User: The target is an Imm30 family immunity protein from Bacillaceae, possibly a single domain of it: MDYTDVIHRLKDNRLMHSEQEIILFEEALEEVANTNDDHLIGQLMDVLDDETEQEEVMWGLIHIHTIEYLSGFSPKRGLKQMIAAVPMNIEKSREWMVILHYRILNHDDYRNLFIEALKEADIICKSVVLNLLEDIKDDNPSDFTDKVEEVKKGLCT

The starting binder is a nanobody: QVQLVESGGGLVQAGGSLRLSCTASGRTISGFTLAWFRQAPGKERDRVSAIRLSGRRTWYHDSVKGRFTISRDNAKNTVYLQMNSLKPEDTAVYYCAALDVRYDYPSSGYGYWGQGTQVTVSS

Here is the predicted structure of the unmutated complex.
């Protein structure tokens, strides 16, 4: 239940400047992967960092029994944690936030639950997330225009 | 689907420079991590350089660090490899590759490949 130590180890070693930081990060990732506790999603979002030297290792926060896997336990609860984490993390991990939102938008079931979760978010979360979605649309108009407009339309109902 | 086409290869003397280009068609490259690979005869294909979505983060194999520069221009749908101070050991077929981070992970490998362009560095 209390994961403060493993989250601190992930955060302290997230830039992976040395072999020791890589080893410590990977060990903490493995511990997280064994928890099956979807209440960790928000704290895992706080670990992502665009400045990491080991992007392939950091992908372990998204894929291997972590953020995306854990979000499948209770998708709306997972999406609410991801949305709530965006404002504090948008400057540090913009590329990771873009990647996660690409993947949310590409899954119809997740996109519908994302709209519901975003409607329940506070005004700051809504504003930051909507700005991010506009950037995604502008950078990928053929892939994401309809999906981003669907989210925007859903927020109005 | 995306198609990748490399250009800019050729024959150059040691110490010389070349710039490779890889232009994508079919989809924008904005959602792709892009990389250059090379394969010399009888050798495995090795990643030379990679560039993330915005172009702010890059990676270089130690054998090319300081000599090669990867860049991307999303508006032109193109990734570049500027190769300076070329050595005979840089001789290889160079391939452009793309990973679609909208669906895939690095562990699944690069899903899209160009046909390659030959670079030959003579002594």
């Amino acid at each position: 239940m209390d994961y403060t130590d493993v989250i601190h180890r992930l955060k302290d070693n997230r830039l992976m400047h040395s072999e020791q930081e890589i080893i410590l990060f990977e060990e903490a990732l493995e511990e997280v992967a064994n928890t099956n506790d979807d209440h960790l999603i928000g704290q895992l979002m706080d670990v992502l960092d665009d400045e990491t030297e080991q992007e392939e290792v950091m992908w372990g926060l998204i894929h291997i029994h972590t953020i995306e896997y854990l979000s499948g336990f209770s998708p709306k609860r997972g999406l609410k944690q991801m949305i709530a984490a965006v404002p504090m993390n948008i400057e540090k991990s913009r590329e990771w936030m873009v990647i996660l939102h690409y993947r949310i938008l590409n899954h119809d079931d997740y996109r519908n639950l994302f709209i519901e979760a975003l409607k329940e978010a506070d005004i700051i979360c809504k504003s930051v997330v909507l700005n991010l979605l506009e950037d995604i649309k502008d950078d990928n108009p053929s892939d994401f225009t309809d999906k981003v407009e669907e989210v925007k339309k859903g927020l109005c109902t | 689907q995306v198609q990748l086409v490399e250009s800019g290869g050729g024959l150059v003397q040691a110490g010389g420079s070349l710039r490779l280009s890889c232009t994508a068609s079919g989809r924008t490259i904005s959602g792709f991590t892009l990389a250059w690979f090379r394969q010399a005869p009888g050798k495995e294909r090795d990643r030379v350089s990679a560039i993330r979505l915005s172009g702010r983060r890059t990676w270089y194999h130690d054998s090319v660090k300081g000599r090669f520069t990867i860049s991307r221009d999303n508006a032109k749908n193109t990734v570049y490899l500027q190769m300076n101070s070329l050595k005979p050991e840089d001789t290889a077929v160079y391939y452009c590759a793309a990973l679609d981070v909208r669906y895939d992970y690095p562990s699944s490998g690069y899903g899209y490949w160009g046909q390659g362009t030959q670079v030959t560095v003579s002594s």

Where do they meet?

Model: Every structure and outcome discussed here is computed, not measured. Numbering runs sequentially along each chain, without an antibody scheme. The nanobody's CDR3 lies against target helices bearing W59, I99, Y102 and R103. CDR2 faces the target's acidic D50, E51, E55 and E95, while CDR1 reaches its D139 and D143.

User: The first candidate is T33→Q in CDR1, where threonine only grazes target E55. True or false: predicted binding changes very little.

Model: False; predicted binding improves, making this the current lead. Q33 hydrogen-bonds to target E55, probably because its longer side chain spans a gap threonine cannot. Binder T28, L53 and Y103 also gain contacts.

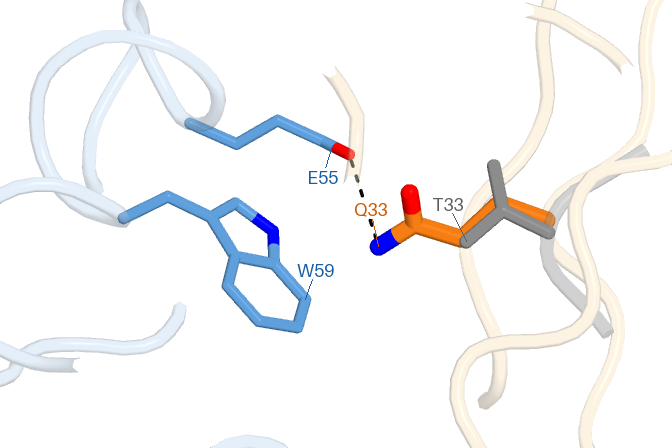
T33→Q near target E55 and W59, with the old side chain gray, the new one orange and target residues blue. In every panel, a dashed line is a polar contact in that particular model; some don't hold up in repeat predictions, and the text doesn't count them.

User: Consider Q33→W/R57→V/V101→P/Y103→G. On the target, Q33 bonds to E55, R57 pairs with E51, V101 packs against W59, I99 and Y102, and binder Y103 contacts N106 and D143. Would this boost predicted affinity?

Model: No, predicted affinity falls sharply, and no reliable pose emerges. Proline lacks a backbone NH and the other swaps remove polar groups, but no single swap can be blamed.

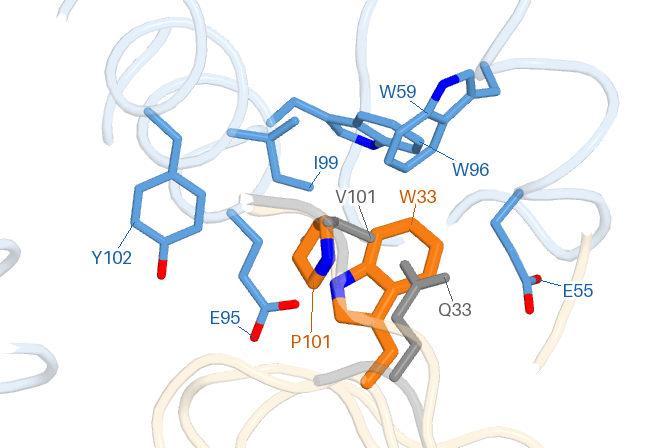
V101→P and Q33→W, with target E55, W59, I99 and Y102.

User: In G31→R/R57→S/Y105→K/S107→G, G31 skims target Y102 and N140, R57 pairs with target E51, and S107 skims target H63. Y105 rests on target W59, H63 and R103, bonding to E68 and R103. Would the model lose grip?

Model: Yes, its predicted grip loosens greatly, leaving the pose uncertain. Replacing a well-connected ring with a positive charge beside target R103 may hurt, though the other swaps could too.

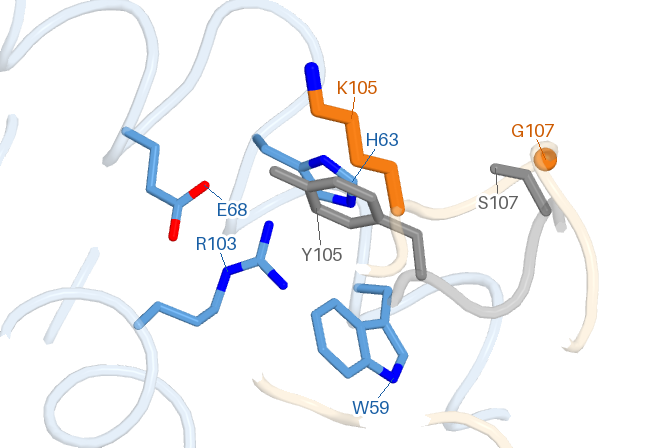
Y105→K and S107→G, with target W59, H63, E68 and R103.

User: S107→D alters just that CDR3 serine at the edge of target H63. Does predicted binding stay much the same?

Model: It does, so the current lead stands. D107 gains a hydrogen bond to target H63, which perhaps only repays the cost of stripping water from the carboxylate.

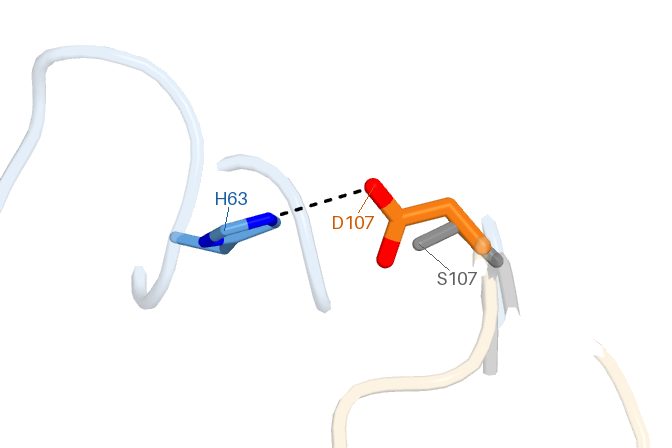
S107→D beside target H63.

User: Take R56→D/R57→Q/Y103→P/Y105→W. Both arginines pair with target E51, binder Y103 contacts target N106 and D143, and Y105 sits among target W59, H63, E68 and R103. True or false: predicted affinity rises.

Model: False; it drops steeply, and the modelled pose shifts. D56 has no lasting contact, Q57 rests on target D50, P103 bonds through its backbone to target R103, and W105 hardly reaches that arginine. Losing both salt bridges and the tyrosine's network plausibly contributes, but the effects cannot be separated.

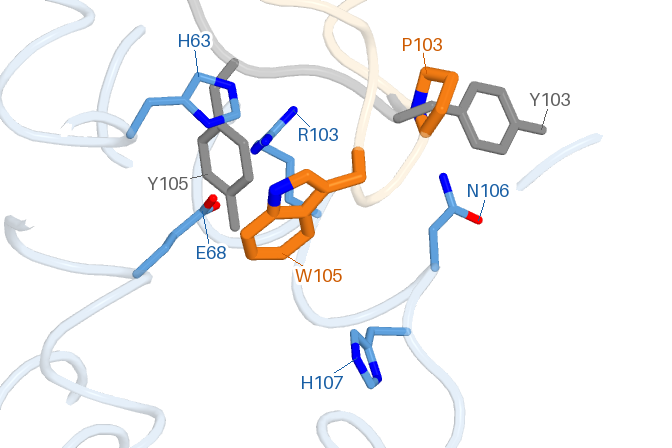
Y105→W and Y103→P near target H63, E68, R103 and N106, with the old binder laid onto the new pose.

User: What about R27→H/L53→H/R57→Y/P106→L? R27 and R57 form salt bridges with target D143 and E51, L53 lies against target E95 and I99, and P106 against target W59. Would the predicted grip loosen?

Model: No, it tightens, and this becomes the current lead. H27 hydrogen-bonds to target D143. H53 packs against target V98 and I99, Y57 against D50, E51 and E95, and L106 against E56 and W59. Broader packing may outweigh the lost salt bridges, though credit belongs only to the set.

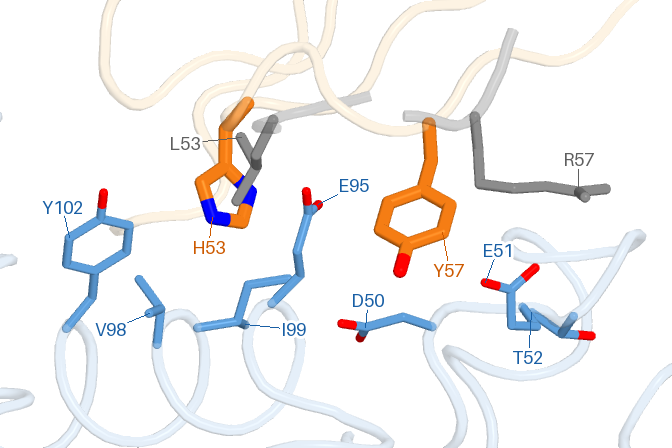
R57→Y and L53→H, with target D50, E51, E95, V98 and I99.

User: Next is R102→Y in CDR3. The arginine lies against target Y102 and F144, bonds through its backbone to target N106 and pairs with target D143. True or false: the prediction hardly moves.

Model: True, and the current lead keeps its arginine. The new tyrosine retains the packing and backbone bond, and hydrogen-bonds to target N140 and D143. A neutral donor can apparently stand in for the charge.

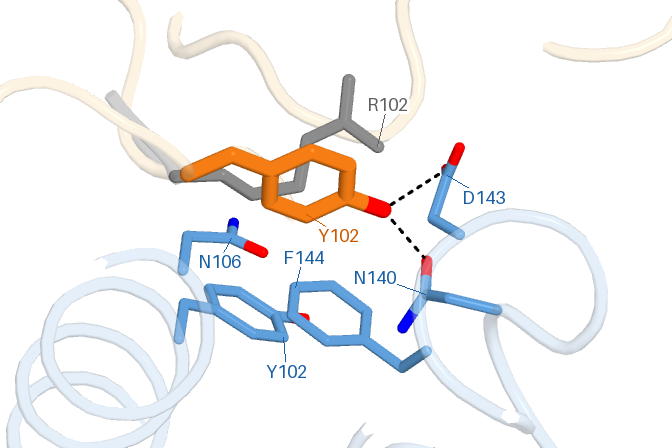
R102→Y among target Y102, N106, N140, D143 and F144.

User: Would Y57→Q/V101→A/Y103→D/L106→N raise predicted affinity? On the target, Y57 covers D50, E51 and E95, V101 meets W59, I99 and Y102, binder Y103 bonds to N106, and L106 meets E56 and W59.

Model: No, predicted affinity is far lower, with no dependable pose. Each swap removes nonpolar surface, so the loss may be cumulative.

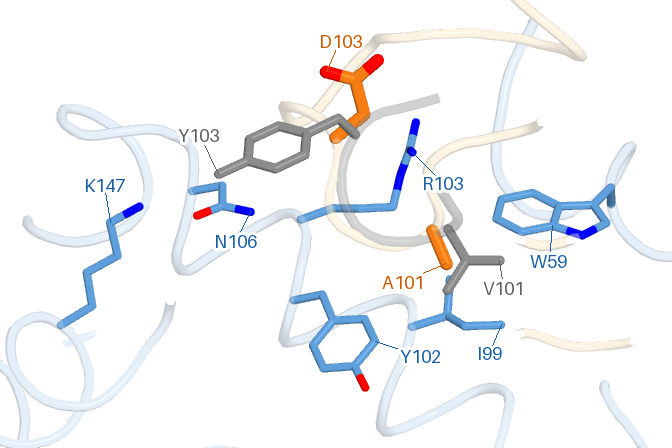
V101→A and Y103→D, with target W59, I99, Y102, R103 and N106.

User: Now G31→M/R102→K/Y103→I/Y110→F. G31 skims target Y102 and N140, R102 pairs with target D143, binder Y103 bonds to target N106, and Y110 brushes target E55. Would this variant lose grip in the model?

Model: Yes, by a wide margin. M31 packs against target Y102, N140, D143 and F144, but K102 makes no salt bridge, I103 only grazes the target and F110 has no stable contact. Methionine may crowd the space binder R102 used, though no swap is isolated here.

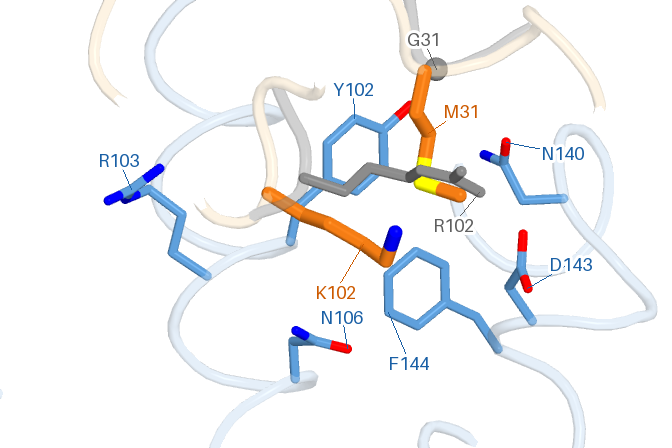
R102→K and G31→M, with target Y102, N140, D143 and F144.

User: L106→F changes the CDR3 leucine lying against target E56 and W59. True or false: predicted binding barely changes.

Model: False; predicted binding deteriorates. F106 touches the same target residues, so the contacts do not explain it. The ring may be too bulky for this spot.

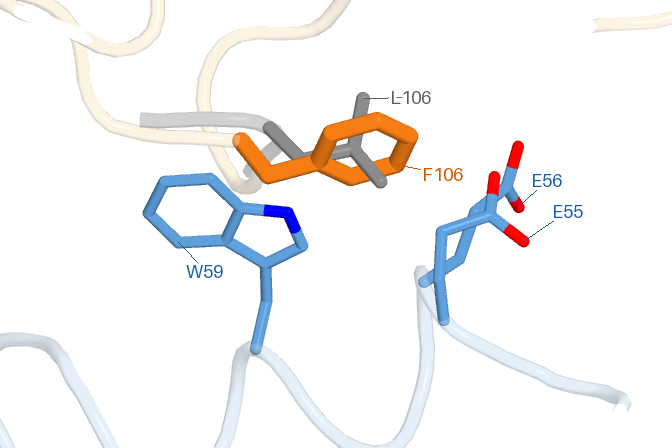
L106→F beside target E55, E56 and W59.

User: Q33→K replaces the glutamine that hydrogen-bonds to target E55. True or false: this boosts predicted affinity.

Model: False; predicted affinity goes down heavily. K33 forms a salt bridge with target E55, as does binder R52, while framework R47 loses its own. Positive charges may be competing around one carboxylate, which neutral glutamine avoids.

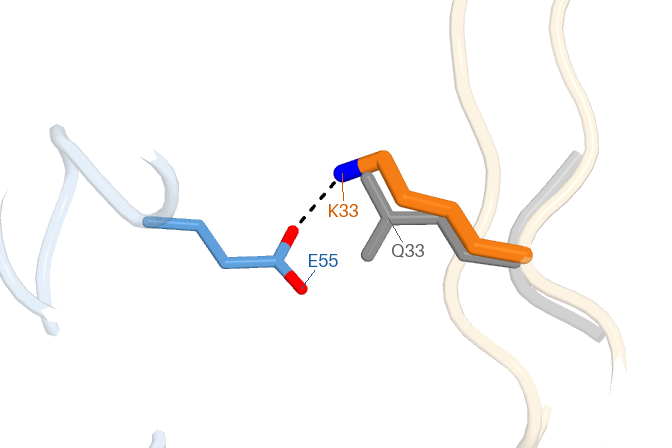
Q33→K beside target E55.

User: R102→L swaps the arginine that packs against target Y102 and F144 and pairs with D143. Would the predicted grip loosen?

Model: Yes, greatly. L102 keeps that packing and the backbone bond to target N106, but offers target D143 nothing. Since tyrosine bonds to that aspartate and holds level, the position seems to need a polar tip that reaches it.

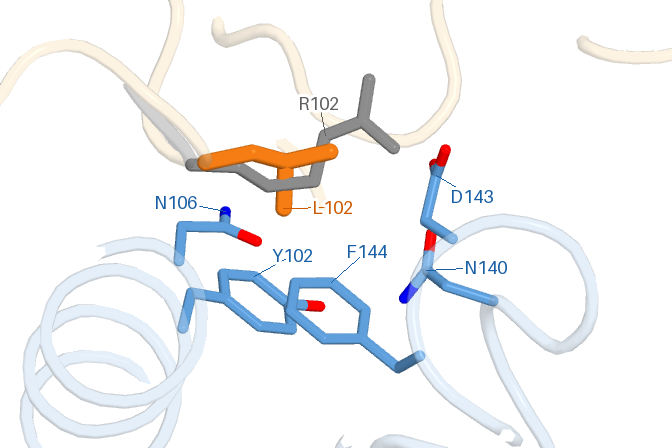
R102→L among target Y102, N106, D143 and F144.

User: Y103→F removes the hydroxyl from the binder tyrosine that rests on and bonds to target N106. Is predicted binding about unchanged?

Model: Yes, and the current lead stays. F103 still packs against target N106, without that hydrogen bond, and its backbone bonds to target R103. The hydroxyl appears dispensable.

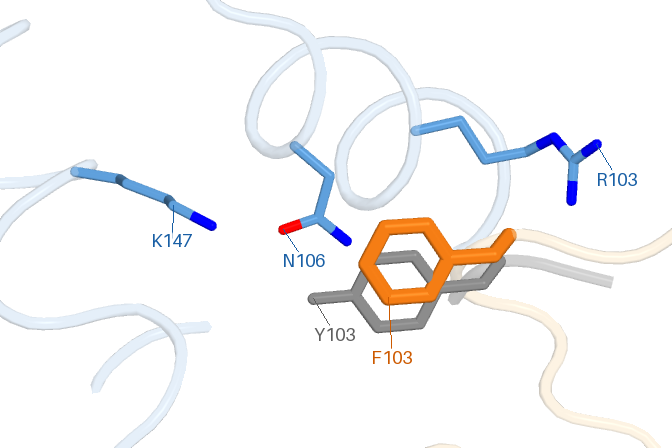
Y103→F near target R103, N106 and K147.

User: Y110→G removes a CDR3 ring that only brushes target E55. Would predicted affinity go up?

Model: No, it falls a long way. G110 has no persistent target contact, and the bonds from binder Q33 to target E55 and from binder V101 to target R103 disappear. The ring may brace CDR3, whereas glycine lets it flex.

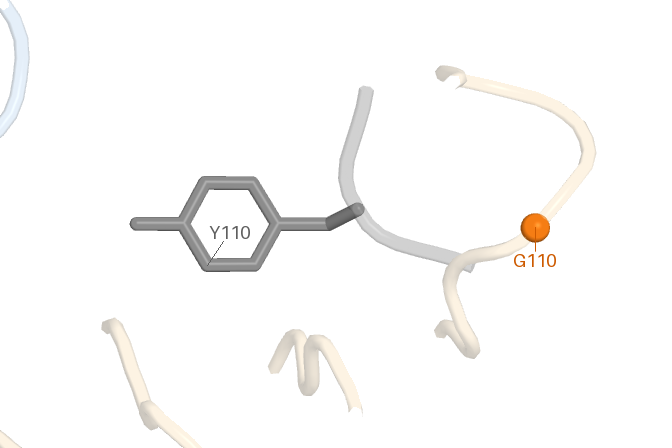
Y110→G, with the old binder laid onto the new pose and no target residue close enough to draw.

User: With Y57→I, replacing the CDR2 ring across target D50, E51 and E95, would the model lose grip?

Model: Yes, its predicted grip loosens. I57 still meets target D50 and E95 but misses E51, and binder R52 and S54 stop packing against target E95. A short, branched side chain probably covers this patch less well.

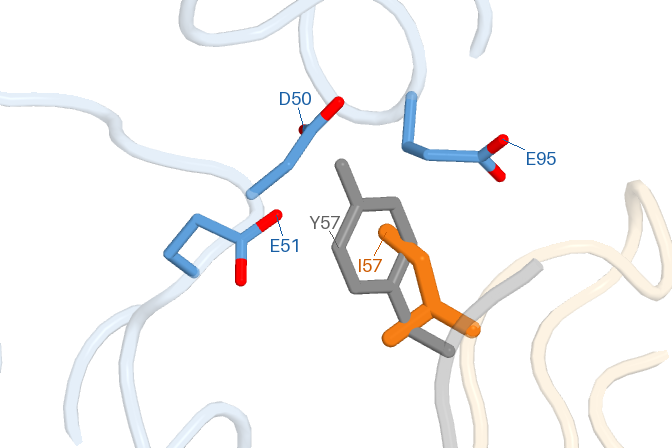
Y57→I beside target D50, E51 and E95.

User: Y57→W puts a larger ring in place of that tyrosine on target D50, E51 and E95. True or false: predicted binding changes very little.

Model: False; it deteriorates severely, and no pose can be trusted. Isoleucine and tryptophan both trail tyrosine, suggesting that a particular size and shape matter more than greasiness.

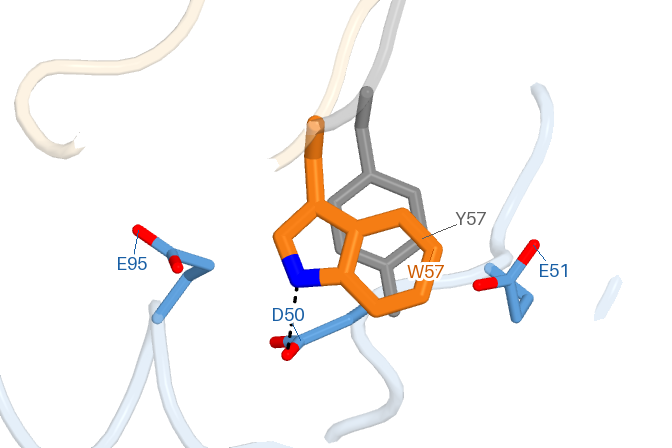
Y57→W beside target D50, E51 and E95.

User: S54→D changes the CDR2 serine that touches and hydrogen-bonds to target E95. Would it boost predicted affinity?

Model: No, predicted affinity plunges, without a settled pose. The likely cause is that a hydrogen-bond donor becomes a negative charge facing the target's glutamate.

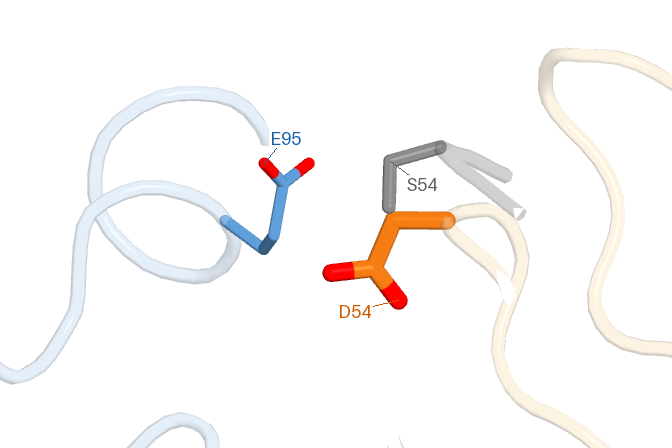
S54→D beside target E95.

User: L106→P restores the starting residue where leucine packs against target E56 and W59. Would the predicted grip loosen?

Model: No, it tightens, so this swap is kept. P106 touches the same target residues, which leaves the gain unexplained by contacts. Proline may steady the loop, and its compactness fits the order of proline over leucine over phenylalanine. The earlier gain from R27→H/L53→H/R57→Y/P106→L therefore seems to come from the first three swaps as a group.

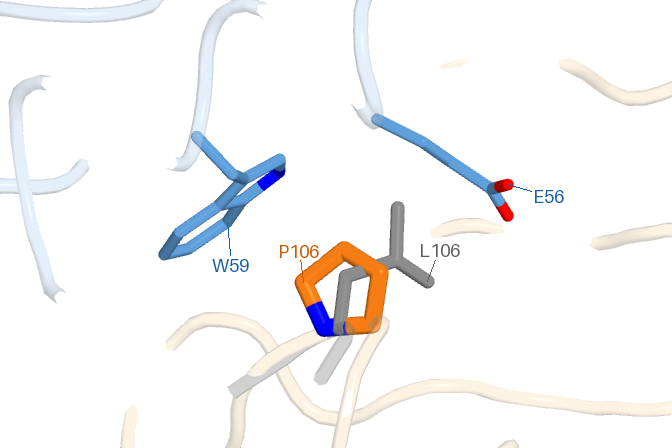
L106→P beside target E56 and W59.

User: Which design comes out best overall?

Model: That last candidate, carrying R27→H/T33→Q/L53→H/R57→Y relative to the start. It is predicted to bind far better than the starting nanobody, with a confidently modelled interface.

Its sequence is: QVQLVESGGGLVQAGGSLRLSCTASGHTISGFQLAWFRQAPGKERDRVSAIRHSGRYTWYHDSVKGRFTISRDNAKNTVYLQMNSLKPEDTAVYYCAALDVRYDYPSSGYGYWGQGTQVTVSS

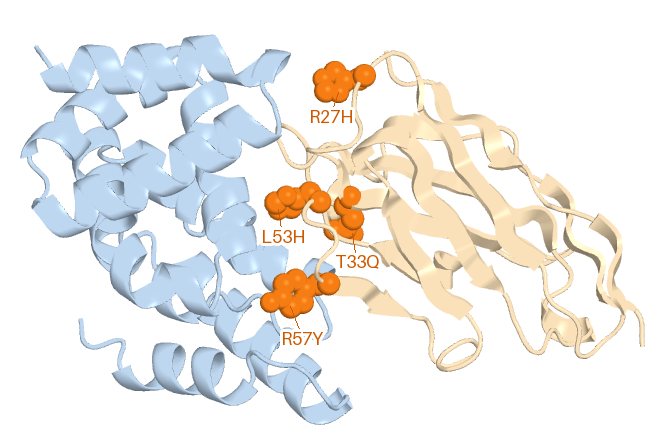
The whole final complex, target pale blue and binder pale orange, with side chains that differ from the start as orange spheres.

User: So what does this target want from a binder?

Model: The predictions favor a CDR3 fitted closely to the target's helices. Binder V101 packs against target W59, I99 and Y102, and binder Y105 links target W59, H63, E68 and R103, although neither is tested alone. Binder position 102 favors arginine or tyrosine, able to pack against target Y102 and F144 while bonding to D143. Binder 103 accepts tyrosine or phenylalanine against target N106, 106 prefers proline, and 110 does far better with tyrosine than glycine despite little direct contact.

At the acidic patch, the predictions favor well-fitting neutral side chains alongside binder R47 and R52: glutamine at 33 for target E55, serine at 54 for target E95, and tyrosine at 57 across target D50, E51 and E95. Histidines at binder 27 and 53 meet target D143 and the V98 and I99 surface respectively, but are supported only as part of a group.

They argue against lysine at binder 33, aspartate at 54, isoleucine or tryptophan at 57, leucine at 102, bulk at 106 and glycine at 110. Even on this acidic surface, a new salt bridge does not guarantee better predicted binding.